The surface this binder covers is a mostly helical, largely hydrophobic stretch of a threonine/serine exporter ThrE domain-containing protein from Kyrpidia, with a few loops and charged side chains along it. The binder is a 91-residue miniprotein that lays two helices against it.

Target sequence: MTGLTAAGVLASFLSTLSYAVLSGVPLRALFPAGLGGALAWTVYSIGSAAGIGPVASTFAGALSSAFLAEGLARRMRMPATLFQLSGIIPLVPGTTAFATMRDFVTGDYQRGLADGTMTGFLAGAIAAGLVFAGTAVRGLGRRARDRQAH

Starting binder: DDDELDAMEDEFLARPVRVHIELGLAQALAAIEEGERRLAAGGEDPEEVRKEALVKAGFYIFYHLVIIFIILVVAADRLRWQRRRRARRRQ

Computed backbone of the complex, before any changes:
């Protein structure tokens, strides 16, 4: 019963919703923001079940949520970062971050370094997913305008 | 390509960084205060209480630093895009 569950999807939605509230996201955008979190976790869970590893799964989840965020931003005339940053909250590696601190405090520095490195790779995967989606969307828009101008 | 939306994004990116700094410090301090209350109440191994408090405080700081890192990478990408777009407009 691990991986993709209704409880996991609901928890991801609520986590993103809570983050969105803290960030000052307008009420009308809270539900769409929550959907971004649910999408990110769902894609992550599918990737994990498919066995592609946690870094690739995290990247895929972040990328999927980021494309949704760009679309929502256009439709709602809001900054894309409102949806992007809230949408990746379920992917942020709390477990490995906690393990990193626990391992260092208890003197297991080699394991702590390994956990910290994994935390870094997961954070990088999230950032890469967000940047790639934004670049792709903005690149396509610019090329369409360039063709129309000529 | 709306300069007003770009300006809104720049302003919005700075706010979450401040929120995470403030929240991370508050949560870390709360973890230390909880540890101090447990030490004052007695009945627990003081070294284990201190270790647990330190792990919690460190976790909150690290967790929020991870999020700040992601925000800063996204902000740097958006700033490069804005600069490139504006440079093209001047021609």
């Amino acid at each position: 019963m691990t991986g993709l569950t209704a409880a996991g999807v609901l928890a991801s939605f609520l986590s993103t919703l809570s983050y969105a509230v803290l960030s000052g996201v307008p009420l009308r955008a809270l539900f769409p923001a929550g959907l971004g979190g649910a999408l990110a976790w769902t894609v992550y869970s599918i990737g994990s079940a498919a066995g592609i590893g946690p870094v690739a799964s995290t990247f895929a989840g972040a990328l999927s949520s980021a494309f949704l965020a760009e679309g929502l931003a256009r439709r709602m005339r809001m900054p894309a970062t409102l949806f992007q940053l809230s949408g990746i909250i379920p992917l942020v590696p709390g477990t490995t971050a906690f393990a990193t601190m626990r391992d260092f405090v208890t003197g297991d520095y080699q394991r702590g370094l390994a956990d910290g490195t994994m935390t870094g790779f997961l954070a990088g995967a999230i950032a890469a997913g967000l940047v790639f989606a934004g670049t792709a969307v903005r690149g396509l828009g610019r090329r369409a305008r360039d063709r129309q101008a000529h | 390509d709306d300069d007003e939306l770009d300006a809104m994004e720049d302003e919005f990116l700075a706010r979450p960084v401040r929120v995470h700094i403030e929240l991370g410090l508050a949560q870390a301090l709360a973890a230390i205060e909880e540890g101090e209350r447990r030490l004052a109440a007695g009945g627990e191994d003081p070294e284990e209480v201190r270790k647990e408090a330190l792990v919690k405080a460190g976790f909150y700081i690290f967790y929020h630093l991870v999020i700040i890192f992601i925000i800063l990478v996204v902000a740097a990408d958006r700033l490069r895009w804005q600069r490139r777009r504006r440079a093209r407009r001047r021609q």

All structures and effects described here come from computation, and none from experiment. Each mutant carries one swap in the binder and is compared with the incumbent, the best design so far.

What does W81Y do in the binder's second helix? It is predicted to leave the stability of the complex about the same. The tryptophan lies against the target's R138 and R142, while the smaller tyrosine reaches only R138. Either ring can offer a flat face to an arginine, and the R142 contact appears to add little.

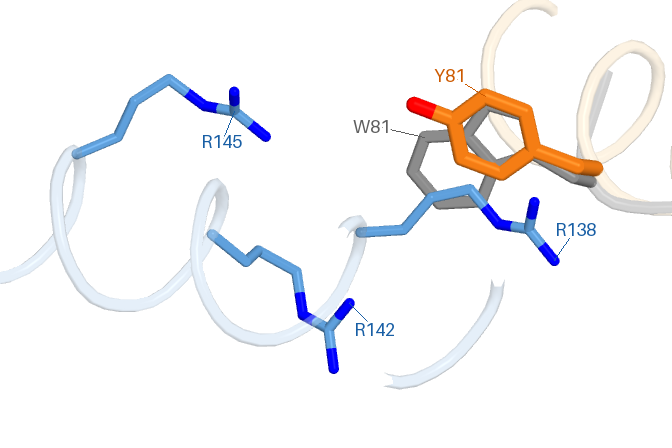
W81Y beside the target's R138, R142 and R145, with the old side chain in gray, the new one in orange and target residues in blue. Each close-up shows one of several predicted models, with close polar atoms joined by dashes; the description keeps to bonds found in a majority of the models.

How does I70F, in the same helix, fare? This mutant is expected to be a much weaker binder. The isoleucine sits against the target's I88 and I126, and phenylalanine keeps both while adding A123. Its neighbors rearrange, though. The binder's F69 gains target A127, but its I67 loses V92, its V74 trades L130 for T81, and its R78 loses a salt bridge to target E70. The rigid ring probably takes up too much room for the helix to settle as before.

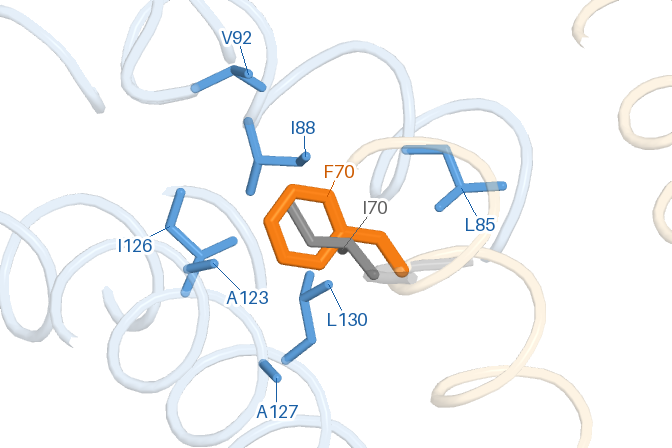
I70F among the target's L85, I88, V92, A123, I126, A127 and L130.

What about L13F, in the first helix? The predicted stability hardly moves. Leucine touches the target's T81, and phenylalanine extends that contact to L85. The ring fits, but the extra hydrophobic contact earns nothing evident.

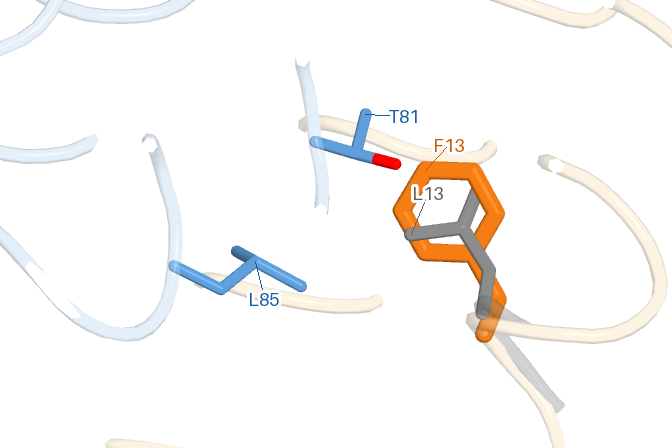
L13F with the target's T81 and L85.

What happens with R78W, in the second helix? It is expected to bind about as well as the incumbent. The arginine forms a salt bridge with the target's E70 and a hydrogen bond with Q84, but it also sits near the positive R138. Tryptophan gives up both polar bonds and rests against R138 instead. Relief from charge repulsion, together with the new packing, may offset the loss.

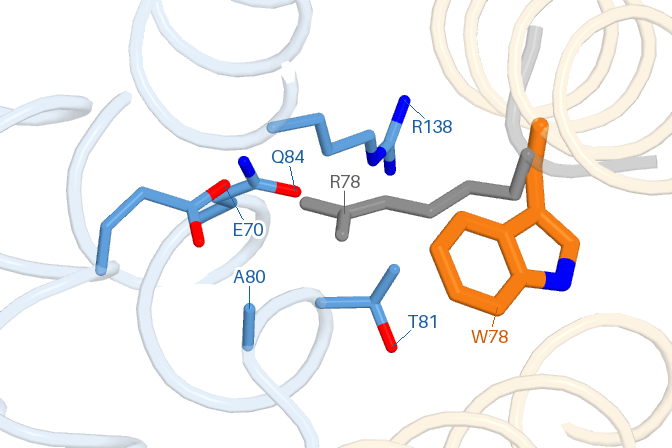
R78W with the target's E70, A80, T81, Q84 and R138.

And I67N, earlier in that helix? This swap is predicted to stabilize the complex, and the mutant becomes the incumbent. Asparagine touches the target's V92 just as isoleucine does, with no new hydrogen bond to the target. The differences turn up in the first helix, where the binder's R15 meets target S23 and G24, its V19 meets L22, and its F12 leaves T81. The new side chain may let the two helices seat themselves differently, but its own contacts do not explain the gain.

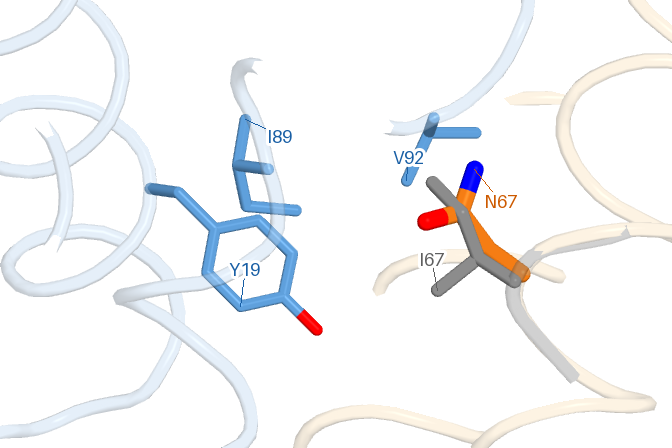
I67N near the target's Y19, I89 and V92.

With N67 in place, what does V55T do? The modelled complex is about as stable as before. This second-helix valine nestles among the target's F98, M101, R102 and V105. Threonine has nearly the same branched shape and keeps all but V105, which may be why its hydroxyl is tolerated on a mostly greasy patch.

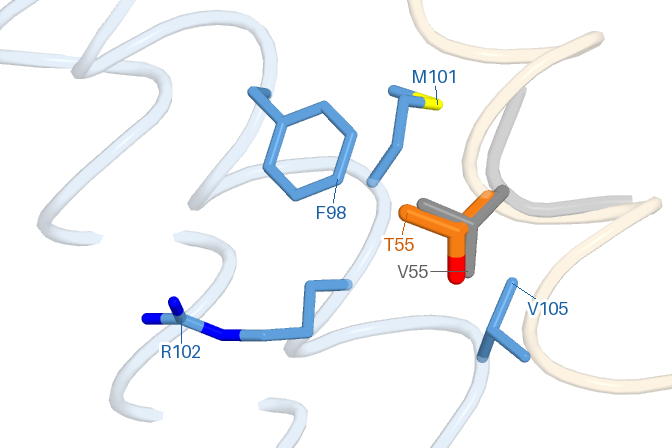
V55T against the target's F98, M101, R102 and V105.

How does the first helix respond to F12W? Predicted binding is essentially unchanged. In the incumbent, phenylalanine touches the target's G24, V25 and L82, and tryptophan spreads further to S23, P26, P79 and T81. Nearby hydrogen bonds form, from the binder's E9 to target T81 and from its R15 to the G24 backbone, and its P16 gains L85. Other contacts lapse, including binder L5 with target M78 and binder R15 with S23. The wider footprint seems to be a trade with no net gain.

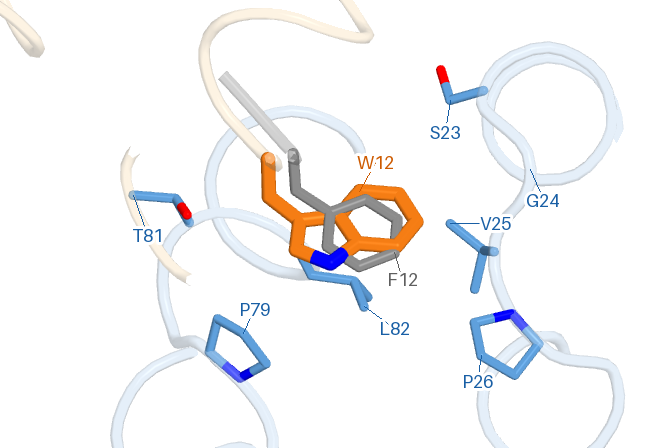
F12W with the target's S23, G24, V25, P26, P79, T81 and L82.

What about M8F, one turn earlier? It is predicted neither to stabilize nor to destabilize the complex appreciably. Methionine lies on the target's P79, and phenylalanine also reaches L82. The binder's E9 picks up a hydrogen bond to target T81 and its F12 touches S23, yet these additions bring no clear benefit. Either hydrophobic side chain appears to serve.

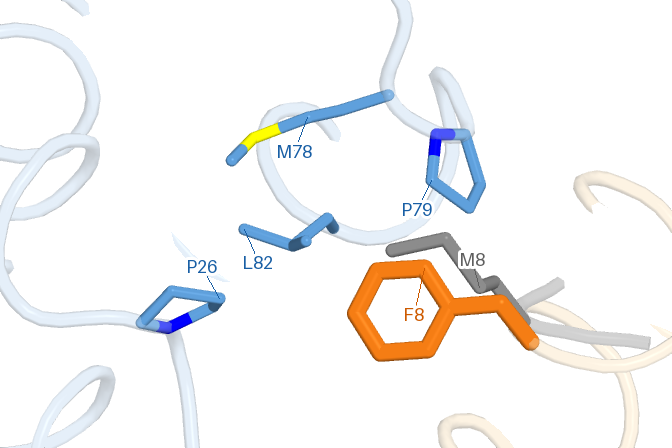
M8F beside the target's P26, M78, P79 and L82.

What comes of V66A, in the second helix? The mutant is expected to be neither a stronger nor a weaker binder. Valine touches the target's P93, whereas alanine has no consistent contact with the target. That contact looks dispensable, although alanine's liking for helices could be offsetting a small loss.

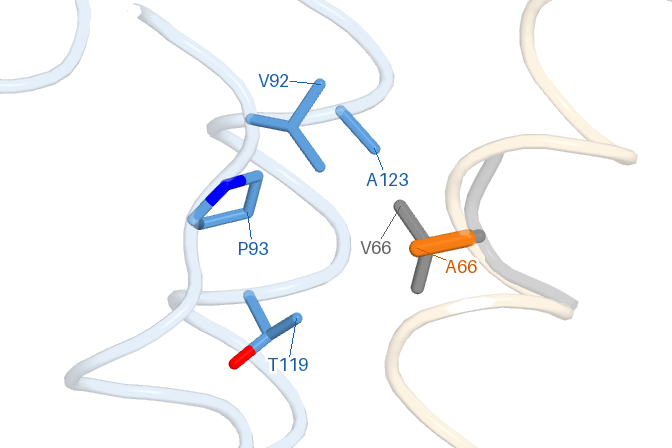
V66A near the target's V92, P93, T119 and A123.

How about G58F, two turns earlier? Again the computed stability stays about level. Glycine only grazes the target's M101, while phenylalanine lies against both M101 and V105. Far along the helix, the binder's R88 also meets target R142. There is evidently space for a ring at position 58, but the contacts do not show why filling it brings no gain.

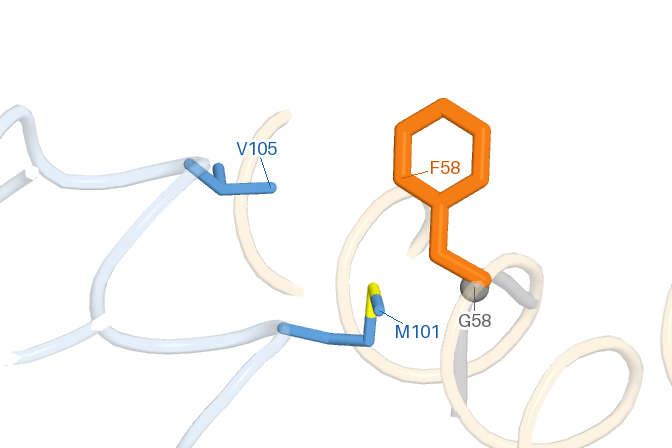
G58F with the target's M101 and V105.

What is the effect of H20W, in the first helix? It is predicted to destabilize the complex substantially. Histidine both rests against the target's Y19 and forms a hydrogen bond with it, and tryptophan keeps only the packing. The binder's P16 comes up against Y19 too, while its L5 loses target M78. The likely cost is the missing hydrogen bond, perhaps compounded by a bulkier ring nudging the helix.

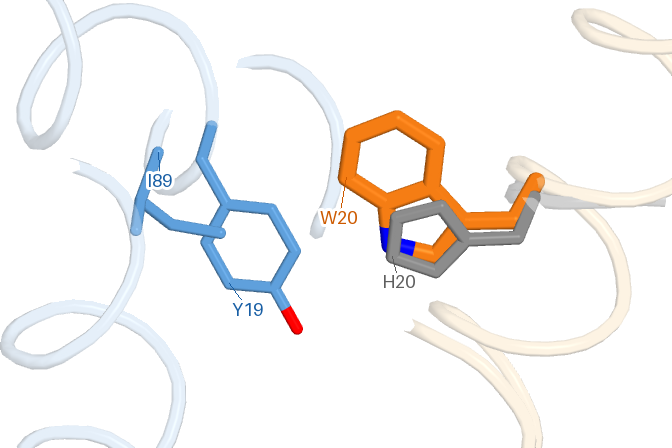
H20W beside the target's Y19 and I89.

And P16V, a turn before that histidine? This mutant is expected to be a stronger binder and takes over as the incumbent, keeping N67. Proline and valine alike only brush the target's Y19, S23 and L85. The gains are nearby, where the binder's E9 forms a hydrogen bond to target T81 and its F12 adds S23 and T81. Proline cannot donate a backbone hydrogen bond and tends to distort a helix, so replacing it may let this one lie better. Similar gains accompany M8F without benefit, so the new contacts are probably not the whole explanation.

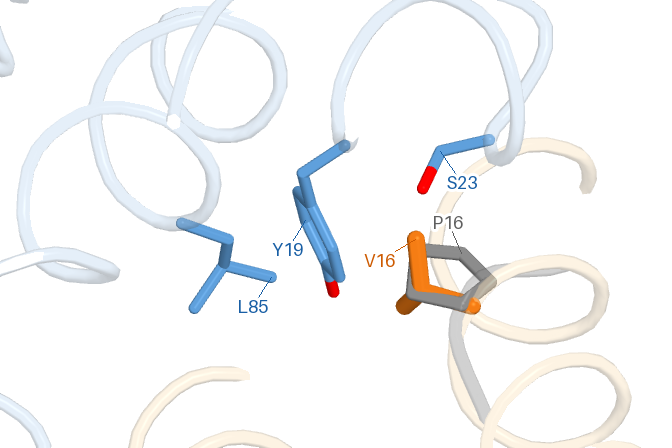
P16V near the target's Y19, S23 and L85.

What does W81Y do now that N67 and V16 are both present? As before, it makes no real difference to predicted binding. Here tryptophan and tyrosine both touch only the target's R138, and in the mutant the binder's R88 lies near the like-charged R145. The two rings look interchangeable in both backgrounds.

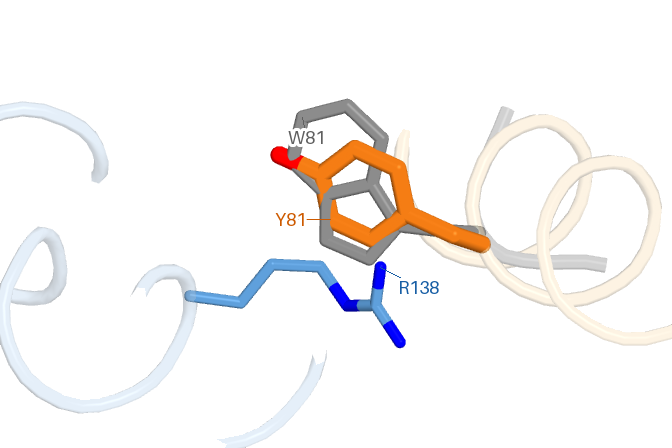
W81Y against the target's R138.

How does F59R play out in the second helix? The swap is predicted to destabilize the complex. Phenylalanine covers the target's G94, A97 and F98, where the small glycine and alanine leave room for a flat ring. Arginine keeps F98 but shifts toward M101, bringing its charge close to target R102. The binder's V55 also loses F98 and M101. Lost hydrophobic packing and charge repulsion probably both contribute.

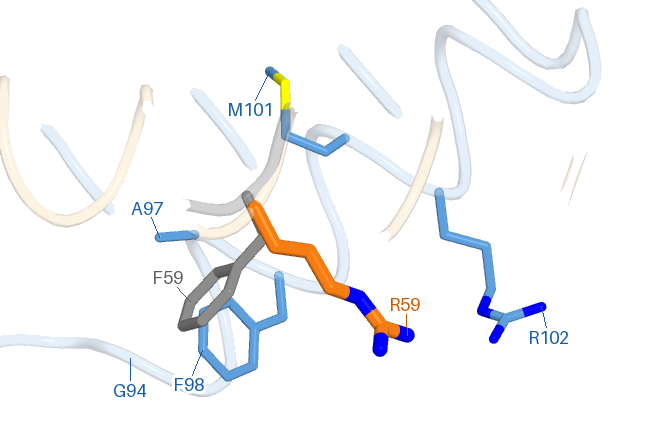
F59R with the target's G94, A97, F98, M101 and R102.

What about F12Y, in the first helix? It is expected to bind much as the incumbent does. Tyrosine keeps phenylalanine's contacts with the target's V25, T81, L82 and L85 but loses S23. The binder's R15 also lets go of S23 and G24, and its R88 comes near target R145. Together with F12W, this suggests a site that accepts different aromatic rings without much preference.

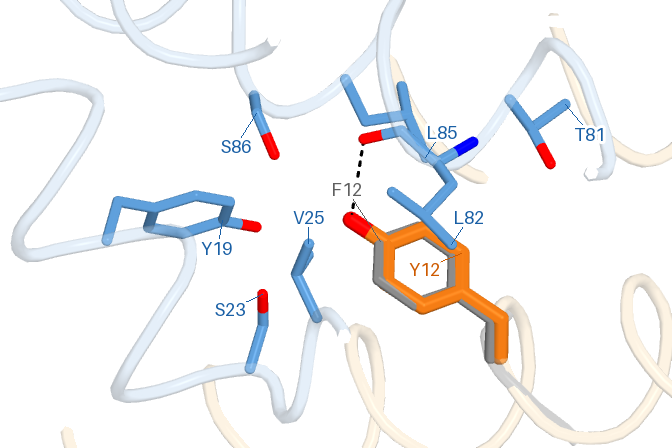
F12Y with the target's Y19, S23, V25, T81, L82, L85 and S86.

The best design overall is P16V+I67N. It has a confidently predicted interface and is expected to be a much stronger binder than the starting design.

Final binder: DDDELDAMEDEFLARVVRVHIELGLAQALAAIEEGERRLAAGGEDPEEVRKEALVKAGFYIFYHLVNIFIILVVAADRLRWQRRRRARRRQ

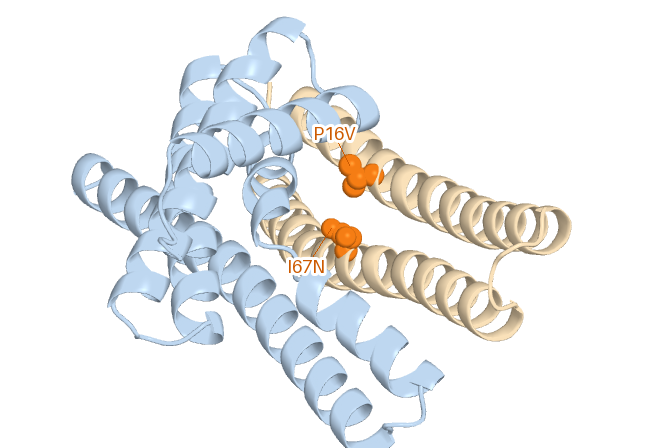
The whole final complex, with the target in pale blue, the binder in pale orange and the side chains that differ from the start as orange spheres.

So what does this target want from a binder? Along the second helix, the predictions favor a hydrophobic face of well-matched size. They favor phenylalanine over arginine at binder position 59, above the target's G94, A97 and F98, and isoleucine over phenylalanine at 70, against target I126. The binder's F62, Y63, F69, I71, V73 and V74 extend that face, and its D77 pairs with target R138, though no swap tests them. At binder position 67, asparagine is favored over isoleucine despite its hydrophobic neighbor.

Along the first helix, the predictions favor histidine at 20, with its hydrogen bond to target Y19, and valine over proline at 16. Any of the aromatic rings tried suits position 12, and binder positions 8, 13, 55, 58, 66, 78 and 81 tolerate their swaps without clear gain. The models argue against extra bulk at 70, a positive charge at 59 near target R102, and a large ring at 20 that gives up the hydrogen bond. They give no reward for simply touching more of the target, and both favored swaps appear to act through how the rest of the binder sits.